# Substitutions in a minibinder against a cupin family protein

The target is a quercetin dioxygenase-like cupin family protein from Paracandidimonas soli.

Target sequence: MKSISKLLGILGLAALVPLAQAYDSSKGDFLLQADQLQWEASAKTQRQLVHEDSAYRVKTVRLRIPPNTDLPPHGVKNGYFIATVISGTLQVGFGKTFEDGGLKTLPPGGVFSHPDSQEHYARTGAEPVVLQVTIIEGEKPEQRHAH

Starting minibinder sequence: MAELQAVVAGIPDPEARRQRRQPVDFAREKVRRNPGSLSKASSDALTGFGVVDLFVDVMQSTFDELERISNELIAQ

Modelled complex:
Amino acid sequence: MKSISKLLGILGLAALVPLAQAYDSSKGDFLLQADQLQWEASAKTQRQLVHEDSAYRVKTVRLRIPPNTDLPPHGVKNGYFIATVISGTLQVGFGKTFEDGGLKTLPPGGVFSHPDSQEHYARTGAEPVVLQVTIIEGEKPEQRHAH
Amino acid sequence: MAELQAVVAGIPDPEARRQRRQPVDFAREKVRRNPGSLSKASSDALTGFGVVDLFVDVMQSTFDELERISNELIAQ
């Protein structure tokens, strides 16, 4: 006497799980829940693309900056940005030379920007900082419409 | 950190190379001031590279290329 082998033809329903489609504004309306973001966890740089549109030359990203990190002066070289602190507390200073005395504390909900003629530098303390940054690229000079 | 310096040196466009070199130079100065900081400074250089890459040339930045560079550095 032997038990009949079970034949299992179980079809998984997980194939219908919607993937995040937040990266392509050409598909119309956009809504993304925070738990639908896909972190690129394989590297030390933690950048999460939230949304982009090549026609408007814009990207929105989330950045995770590790604890105890200093970022050198940087900024958009042709365009504009707006940064919002999502979590953690960022120290941010404006200028092209990192100066400890120029750092200002920016808790969650804080926002900063500067013109593309300026740069900023930053520091994190004991906790990581998550920023959301929207960056808009200006037209390159050779691509501008001339009259 | 020497591996990241080599990757930056291999960037053919002089402007792209100069802009992405800043995080490496910043980290090297930290190590010069405190040699015991080498491991953290190396990690910070990679973080800064990714941030600068995004800001400097947003429409040319690709998450896949930066992850490839980072993975090559980790695999050593």

All structures and effects described here come from computational prediction rather than measurement.

## D44S+L54R+E67F

The first design replaces binder Asp44 and Leu54 in helix 3 and Glu67 in helix 4. Their contacts are unknown, because the starting binder has no reliable placement on the target. In the prediction, these substitutions seem to hurt binding. The variant cannot be placed either, so no contact explains the decline. The starting sequence remains the baseline, the best design so far.

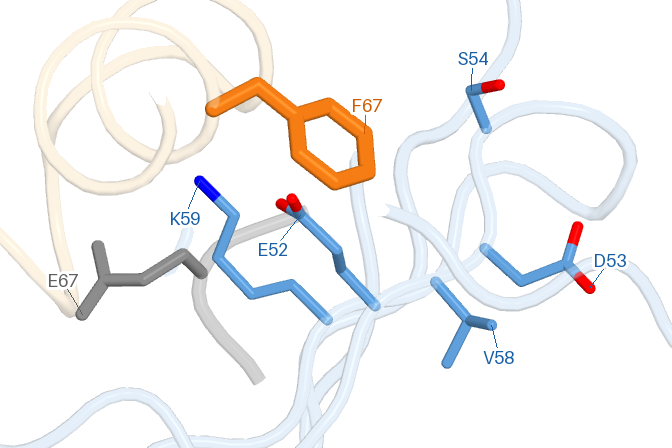
E67F near target Glu52, Asp53, Ser54, Val58 and Lys59, with the old binder laid onto the new pose (old side chain gray, new orange, target blue). Each close-up shows one of several predicted models, with close polar atoms joined by dashes; the description keeps to bonds found in a majority of the models.

## T47I+M59E+I69L

These substitutions alter binder Thr47 in helix 3, Met59 in a loop and Ile69 in helix 4, again without known contacts. The computed verdict is strongly beneficial, and this design becomes the baseline.

The binder now settles into a defined position, with Ile47 against target Pro66 and Thr69. Exchanging a hydroxyl for a nonpolar group plausibly suits the proline ring and threonine methyl. Binder Glu59 and Leu69 make no lasting contact with the target, although their contribution cannot be separated from that of Ile47.

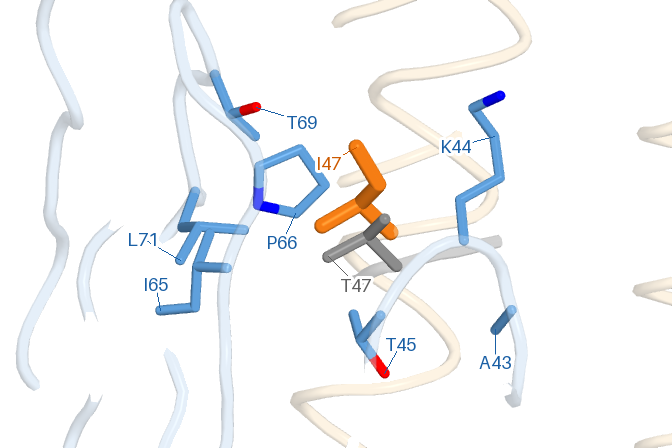
T47I with target Lys44, Pro66, Thr69 and Leu71.

## R18V+F26L+V51L

In binder helix 2, Arg18 forms a salt bridge with target Glu119, and Phe26 rests on target Pro72 and Phe98. Val51, in helix 3, meets target Leu71 and His74. Once all three are replaced, the design is predicted to be a much weaker binder, and its placement becomes uncertain. Loss of the ion pair, loss of the aromatic ring or a poorer fit of leucine at position 51 could each contribute.

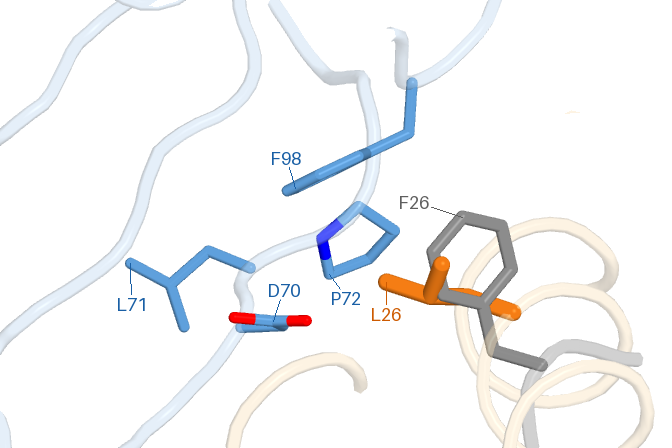
F26L with target Asp70, Leu71, Pro72 and Phe98.

## L46E+E67D

Binder Leu46, in helix 3, lies against target Ala43, which binder Glu67 only grazes. With L46E+E67D, the modeled hold on the target loosens sharply, leaving no dependable arrangement. A carboxylate is probably a poor partner for the alanine methyl group, though the shorter aspartate at position 67 may also matter.

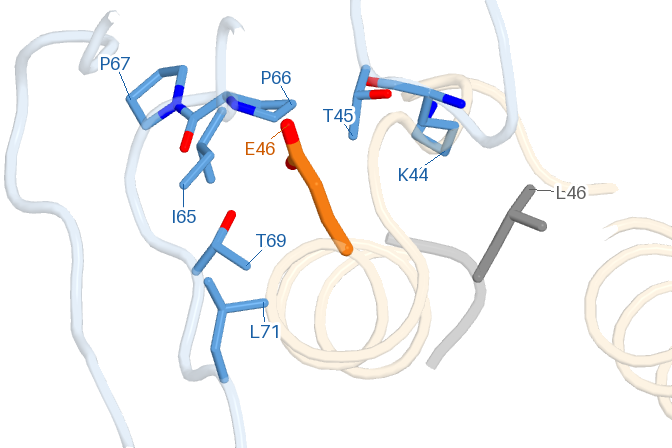
L46E laid onto the baseline pose, near target Lys44, Thr45, Pro66 and Thr69.

## D13G+V51A+V56D

Two binder loop residues engage target Lys77: Asp13 through a salt bridge and Val56 through packing. Binder Val51 contacts target Leu71 and His74. The predicted interaction suffers greatly when all three change, and the binder has no clear position. Glycine removes a charge, alanine shrinks a nonpolar contact, and aspartate puts a charge where valine packed. Any of these could be responsible.

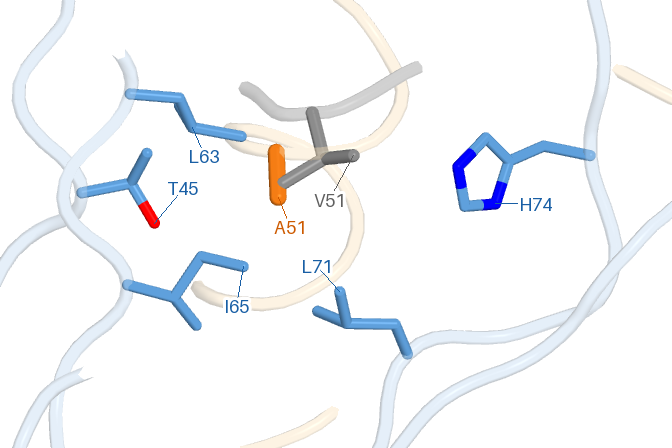
V51A with target Leu63, Ile65, Leu71 and His74.

## F26A+L46Q

This design alters binder Phe26, which covers target Pro72 and Phe98, and Leu46, which adjoins target Ala43. Modeling suggests that the binder loses much of its affinity, and no reliable complex emerges. Alanine cannot supply the surface of a phenyl ring, and glutamine is polar, so two nonpolar contacts are probably weakened together.

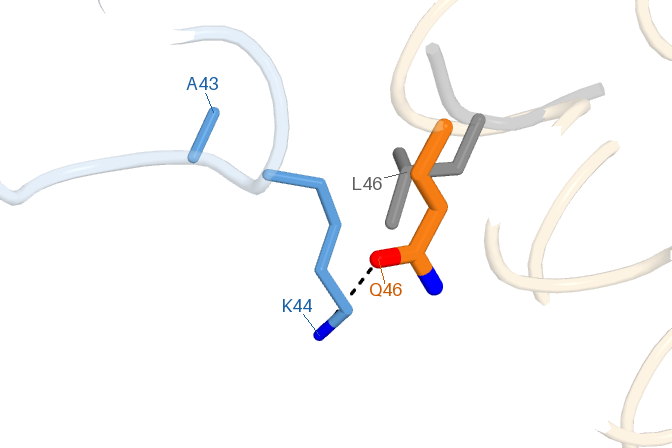
L46Q with target Ala43 and Lys44.

## D13N+K40R+L46Y

Binder Asp13 pairs with target Lys77, Lys40 in helix 3 donates a hydrogen bond to the backbone of target Asn68, and Leu46 touches target Ala43. In the model, these substitutions seem to hurt binding severely, and the docking is no longer trustworthy. Asparagine keeps the shape of aspartate but lacks its charge, while arginine and tyrosine add bulk. Their separate costs are unknown.

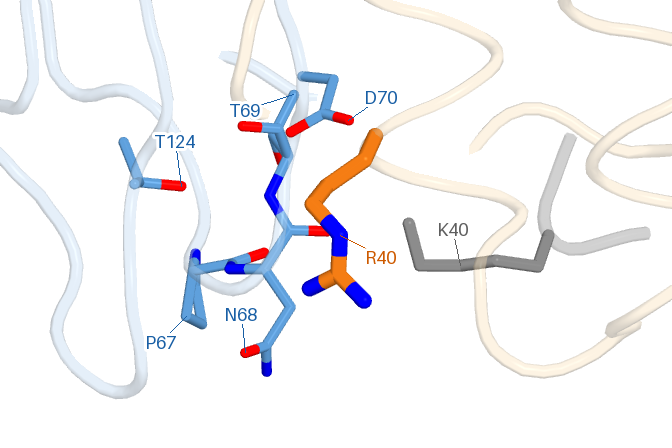
K40R laid onto the baseline pose, near target Pro67, Asn68, Thr69 and Asp70.

## I47K

Here only binder Ile47 changes, at its contact with target Pro66 and Thr69. The computed verdict is strongly detrimental, with no settled position for the binder. This single substitution shows that position 47 matters. A flexible, charged side chain probably cannot reproduce the compact nonpolar packing of isoleucine, and nearby target Lys44 may repel it.

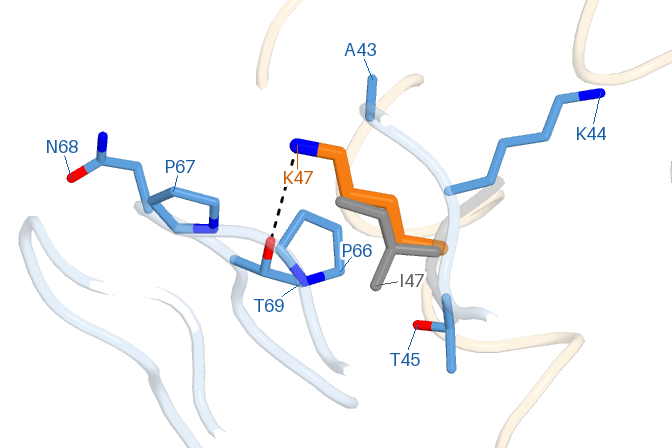
I47K with target Lys44, Thr45, Pro66 and Thr69.

## D13W+E67M

Binder Asp13 is salt-bridged to target Lys77, while Glu67 brushes target Ala43. Once both acids are replaced, the design is expected to be a far weaker binder, and it cannot be placed with confidence. Losing the salt bridge is the likelier cause, since Glu67 makes so little contact, but the pair does not prove this.

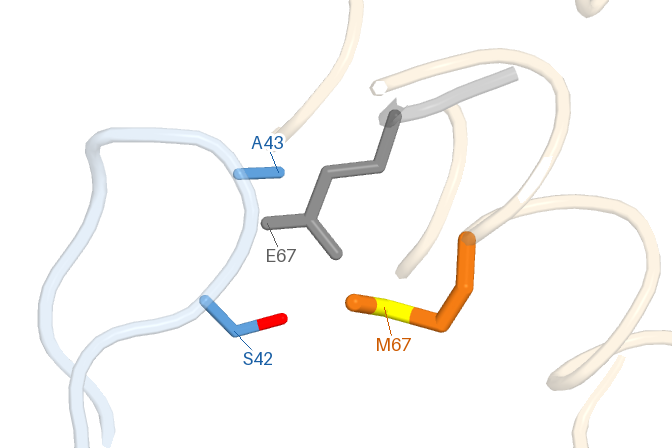
E67M laid onto the baseline pose, beside target Ser42 and Ala43.

## I47W

Tryptophan replaces binder Ile47 against target Pro66 and Thr69. The predicted hold on the target loosens greatly.

Trp47 keeps both contacts and also reaches target Lys44 and Thr45. Binder Asp44 gains packing and a hydrogen bond with target Asp70, whereas binder Gln19 leaves target His74. The large ring may disturb how the helices sit, so that broader contact brings a poorer fit. Together with I47K, this suggests that the site selects for both size and nonpolar character.

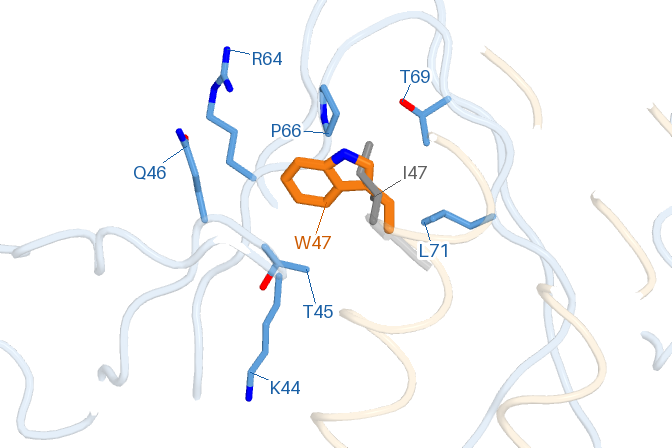
I47W with target Lys44, Thr45, Pro66 and Thr69.

## F26L+L46E

Two earlier substitutions are now combined, at binder Phe26 (against target Pro72 and Phe98) and Leu46 (against target Ala43). The modeled interaction suffers badly, and the binder's position is unresolved. A smaller side chain at one nonpolar contact and a charge at the other are plausible causes. Every Leu46 replacement so far accompanies a large loss, although none is tested alone.

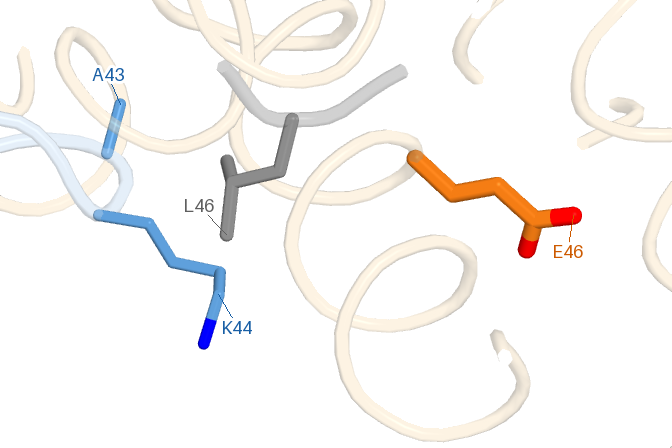
L46E laid onto the baseline pose, beside target Ala43 and Lys44.

## E15Y

Binder Glu15, in helix 2, lies along target Lys77 and close to the like charge of target Glu119. Modeling suggests that, upon E15Y, the binder roughly retains its affinity. The baseline is kept.

Tyr15 packs against target Val76 and Lys77 and hydrogen-bonds to the Val76 backbone. Binder Gln19 gains a hydrogen bond to target Glu119, but binder Asp53 loses its salt bridge with target Arg47. These gains and losses may cancel.

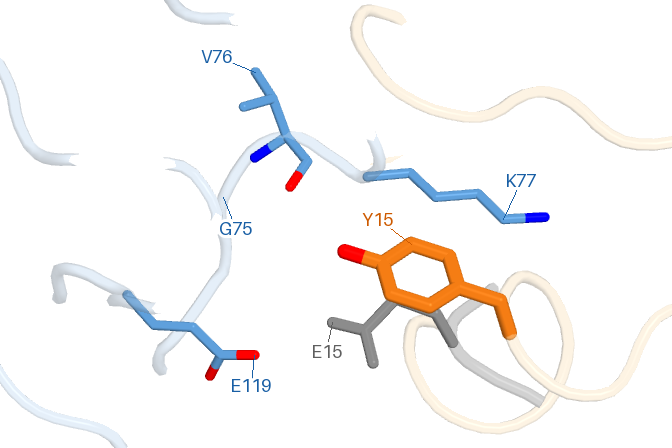
E15Y with target Gly75, Val76, Lys77 and Glu119.

## F26L+D44S

Binder Phe26 spans target Pro72 and Phe98, while Asp44 lightly touches target Asn68, Thr69 and Asp70. In the prediction, this pair seems to hurt binding substantially.

Leu26 still meets Pro72 but no longer reaches Phe98, and Ser44 only skims Asp70. Binder Lys40 and Leu46 also lose their contacts with target Asn68 and Ala43. The missing aromatic contact would fit all the designs that shrink Phe26, although D44S may share the cost.

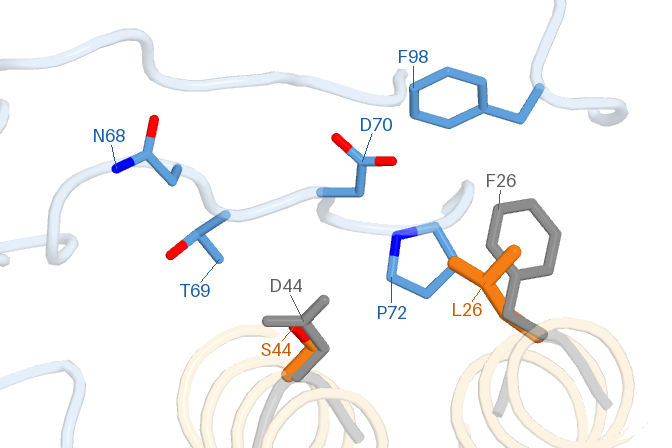
F26L and D44S with target Asn68, Thr69, Asp70, Pro72 and Phe98.

## G48S+V52I

Both positions lie in binder helix 3, where Gly48 grazes target Leu71 and Val52 packs against target His74. The computed verdict is beneficial, and both substitutions enter the baseline.

Ser48 makes light contact with target Asp70, Leu71 and Pro72, and Ile52 stays on His74. The salt bridge from binder Asp53 to target Arg47 disappears. Each substitution adds a little volume, which may improve the fit, and serine may also steady the helix relative to glycine.

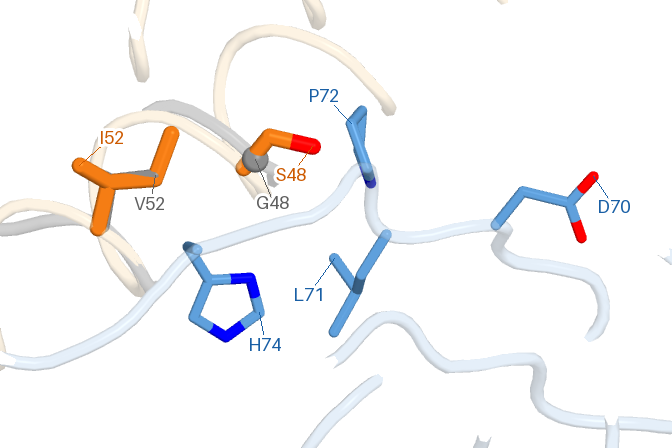
G48S and V52I with target Asp70, Leu71, Pro72 and His74.

## D13P

Proline replaces binder Asp13, the loop residue paired with target Lys77. Once D13P is introduced, the design is predicted to be a much weaker binder.

Pro13 makes no persistent target contact, and the binder shifts. Its Gln22, Pro23 and Val56 lose packing with target Pro73, Pro72 and Lys77, respectively, while its Lys30 and Asp44 gain bonds to target Asp70. Proline may distort the loop, but glycine, asparagine and tryptophan also accompany large losses here. The simplest inference is that the negative charge helps position the binder.

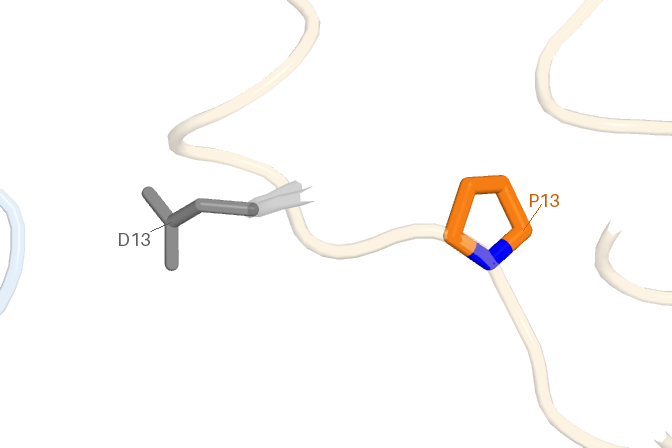
D13P, with the old binder laid onto the new pose and no target residue close enough to draw.

## Q19L+E67P

Binder Gln19, in helix 2, rests on target His74 and hydrogen-bonds to the backbone of target Gly75. In this baseline, binder Glu67 packs against target Ala43. With Q19L+E67P, the modeled hold loosens.

Leu19 meets target Lys77 instead, and Pro67 has no regular partner. The binder shifts, gaining bonds to target Asp70 but losing packing on target Pro72 and Pro73 and a salt bridge to target Lys44. Leucine cannot make the side-chain hydrogen bond, and proline may disrupt helix 4; either could explain the decline.

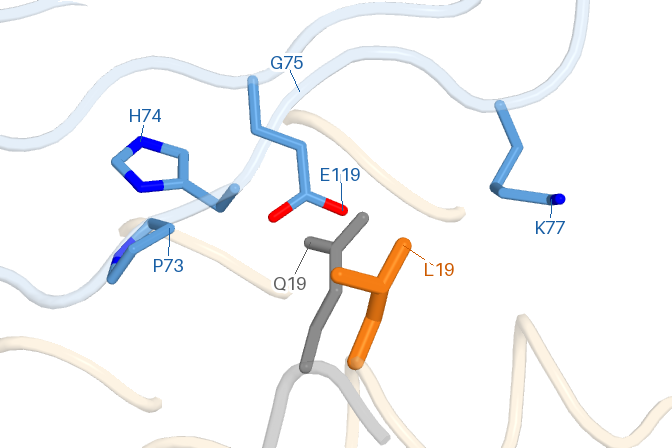
Q19L with target Pro73, His74, Gly75, Lys77 and Glu119.

## Q5E+A9D

Binder Gln5 and Ala9 lie in helix 1, without sustained target contact. The predicted interaction benefits from these substitutions, which are carried forward. Neither new acid engages the target, and binder Glu67 loses its packing on target Ala43. The contacts do not explain the gain, though longer-range electrostatics might.

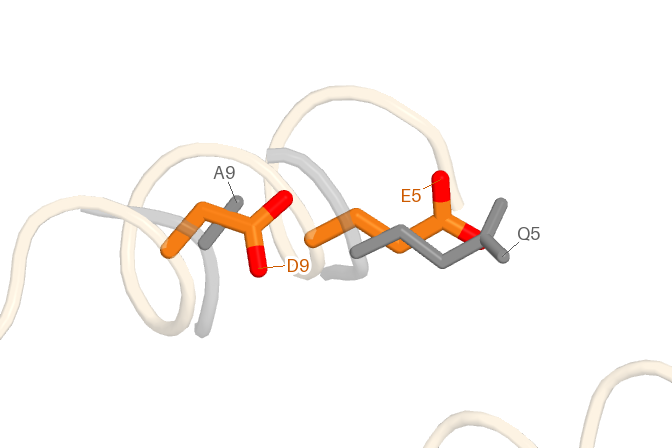
Q5E and A9D, with no target residue close enough to draw.

## R33E

Binder Arg33, in helix 2, has no consistent partner on the target. Modeling suggests that, upon R33E, the binder gains affinity, and the substitution is kept.

Glu33 likewise stays clear of the target, so the effect appears indirect. Binder Lys30 forms a salt bridge with target Asp70, Phe26 extends its packing to Asp70, and Gln22 hydrogen-bonds to target Glu119. Binder Gln22, Val51 and Phe55 lose packing with target Pro73, Leu63 and His120, respectively. The charge reversal may let helix 2 sit more favorably. The Lys30 bridge alone is an incomplete explanation, since it also appears with D13P and Q19L+E67P.

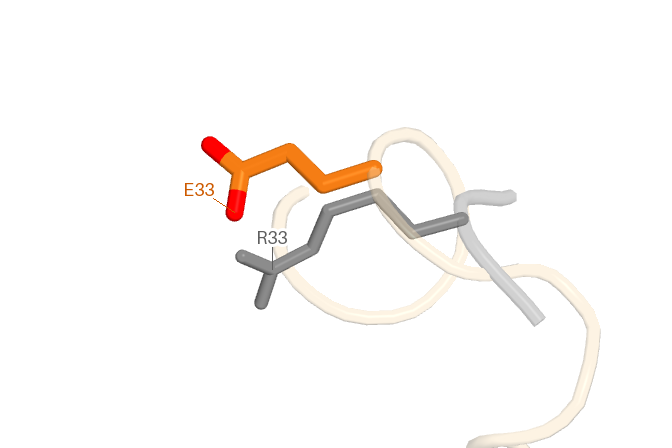
R33E, with no target residue close enough to draw.

## The final design and what the target favors

The best design carries Q5E+A9D+R33E+T47I+G48S+V52I+M59E+I69L. Its interface is confidently modeled, and it is predicted to bind far better than the starting sequence.

Final sequence: MAELEAVVDGIPDPEARRQRRQPVDFAREKVRENPGSLSKASSDALISFGVIDLFVDVEQSTFDELERLSNELIAQ

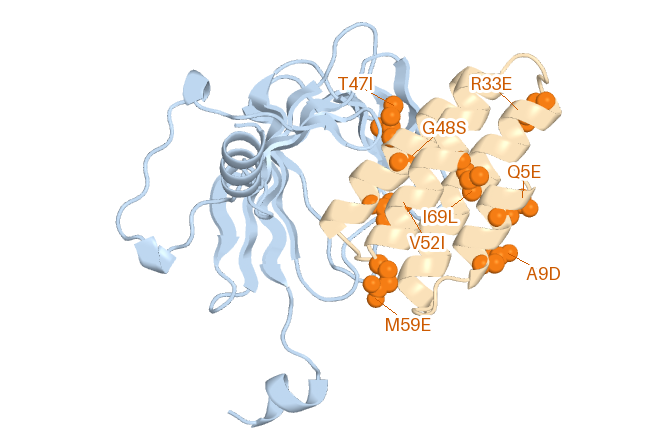
The final complex, with the target pale blue, the binder pale orange and side chains that differ from the start as orange spheres.

The predictions favor a largely nonpolar face on binder helix 3. Position 47 has the firmest evidence, preferring a medium-sized aliphatic side chain against target Lys44, Pro66, Thr69 and Leu71. Binder Leu46 covers target Ala43, Val51 and Ile52 meet target His74, and the small Ser48 is favored together with Ile52. Binder Leu54 packs on target Val61 and Leu63, and Phe55 on a patch including target Phe81, Val133 and Ile135, though neither is tested alone. On helix 2, an aromatic ring at position 26 appears to suit target Pro72 and Phe98.

Around this packing, the models favor complementary polar groups: an acid at binder position 13 for target Lys77, bases at 18 and 30 for target Glu119 and Asp70, and hydrogen-bond donors at 19 and 40 for the target backbone. Position 15 accepts glutamate or tyrosine. Away from the interface, acids are favored at 33 and jointly at 5 and 9.

The predictions argue most directly against lysine or tryptophan at binder position 47 and proline at 13. Combined substitutions also caution against otherwise removing the Asp13 charge, shrinking Phe26, resizing Val51 or placing polar side chains at position 46.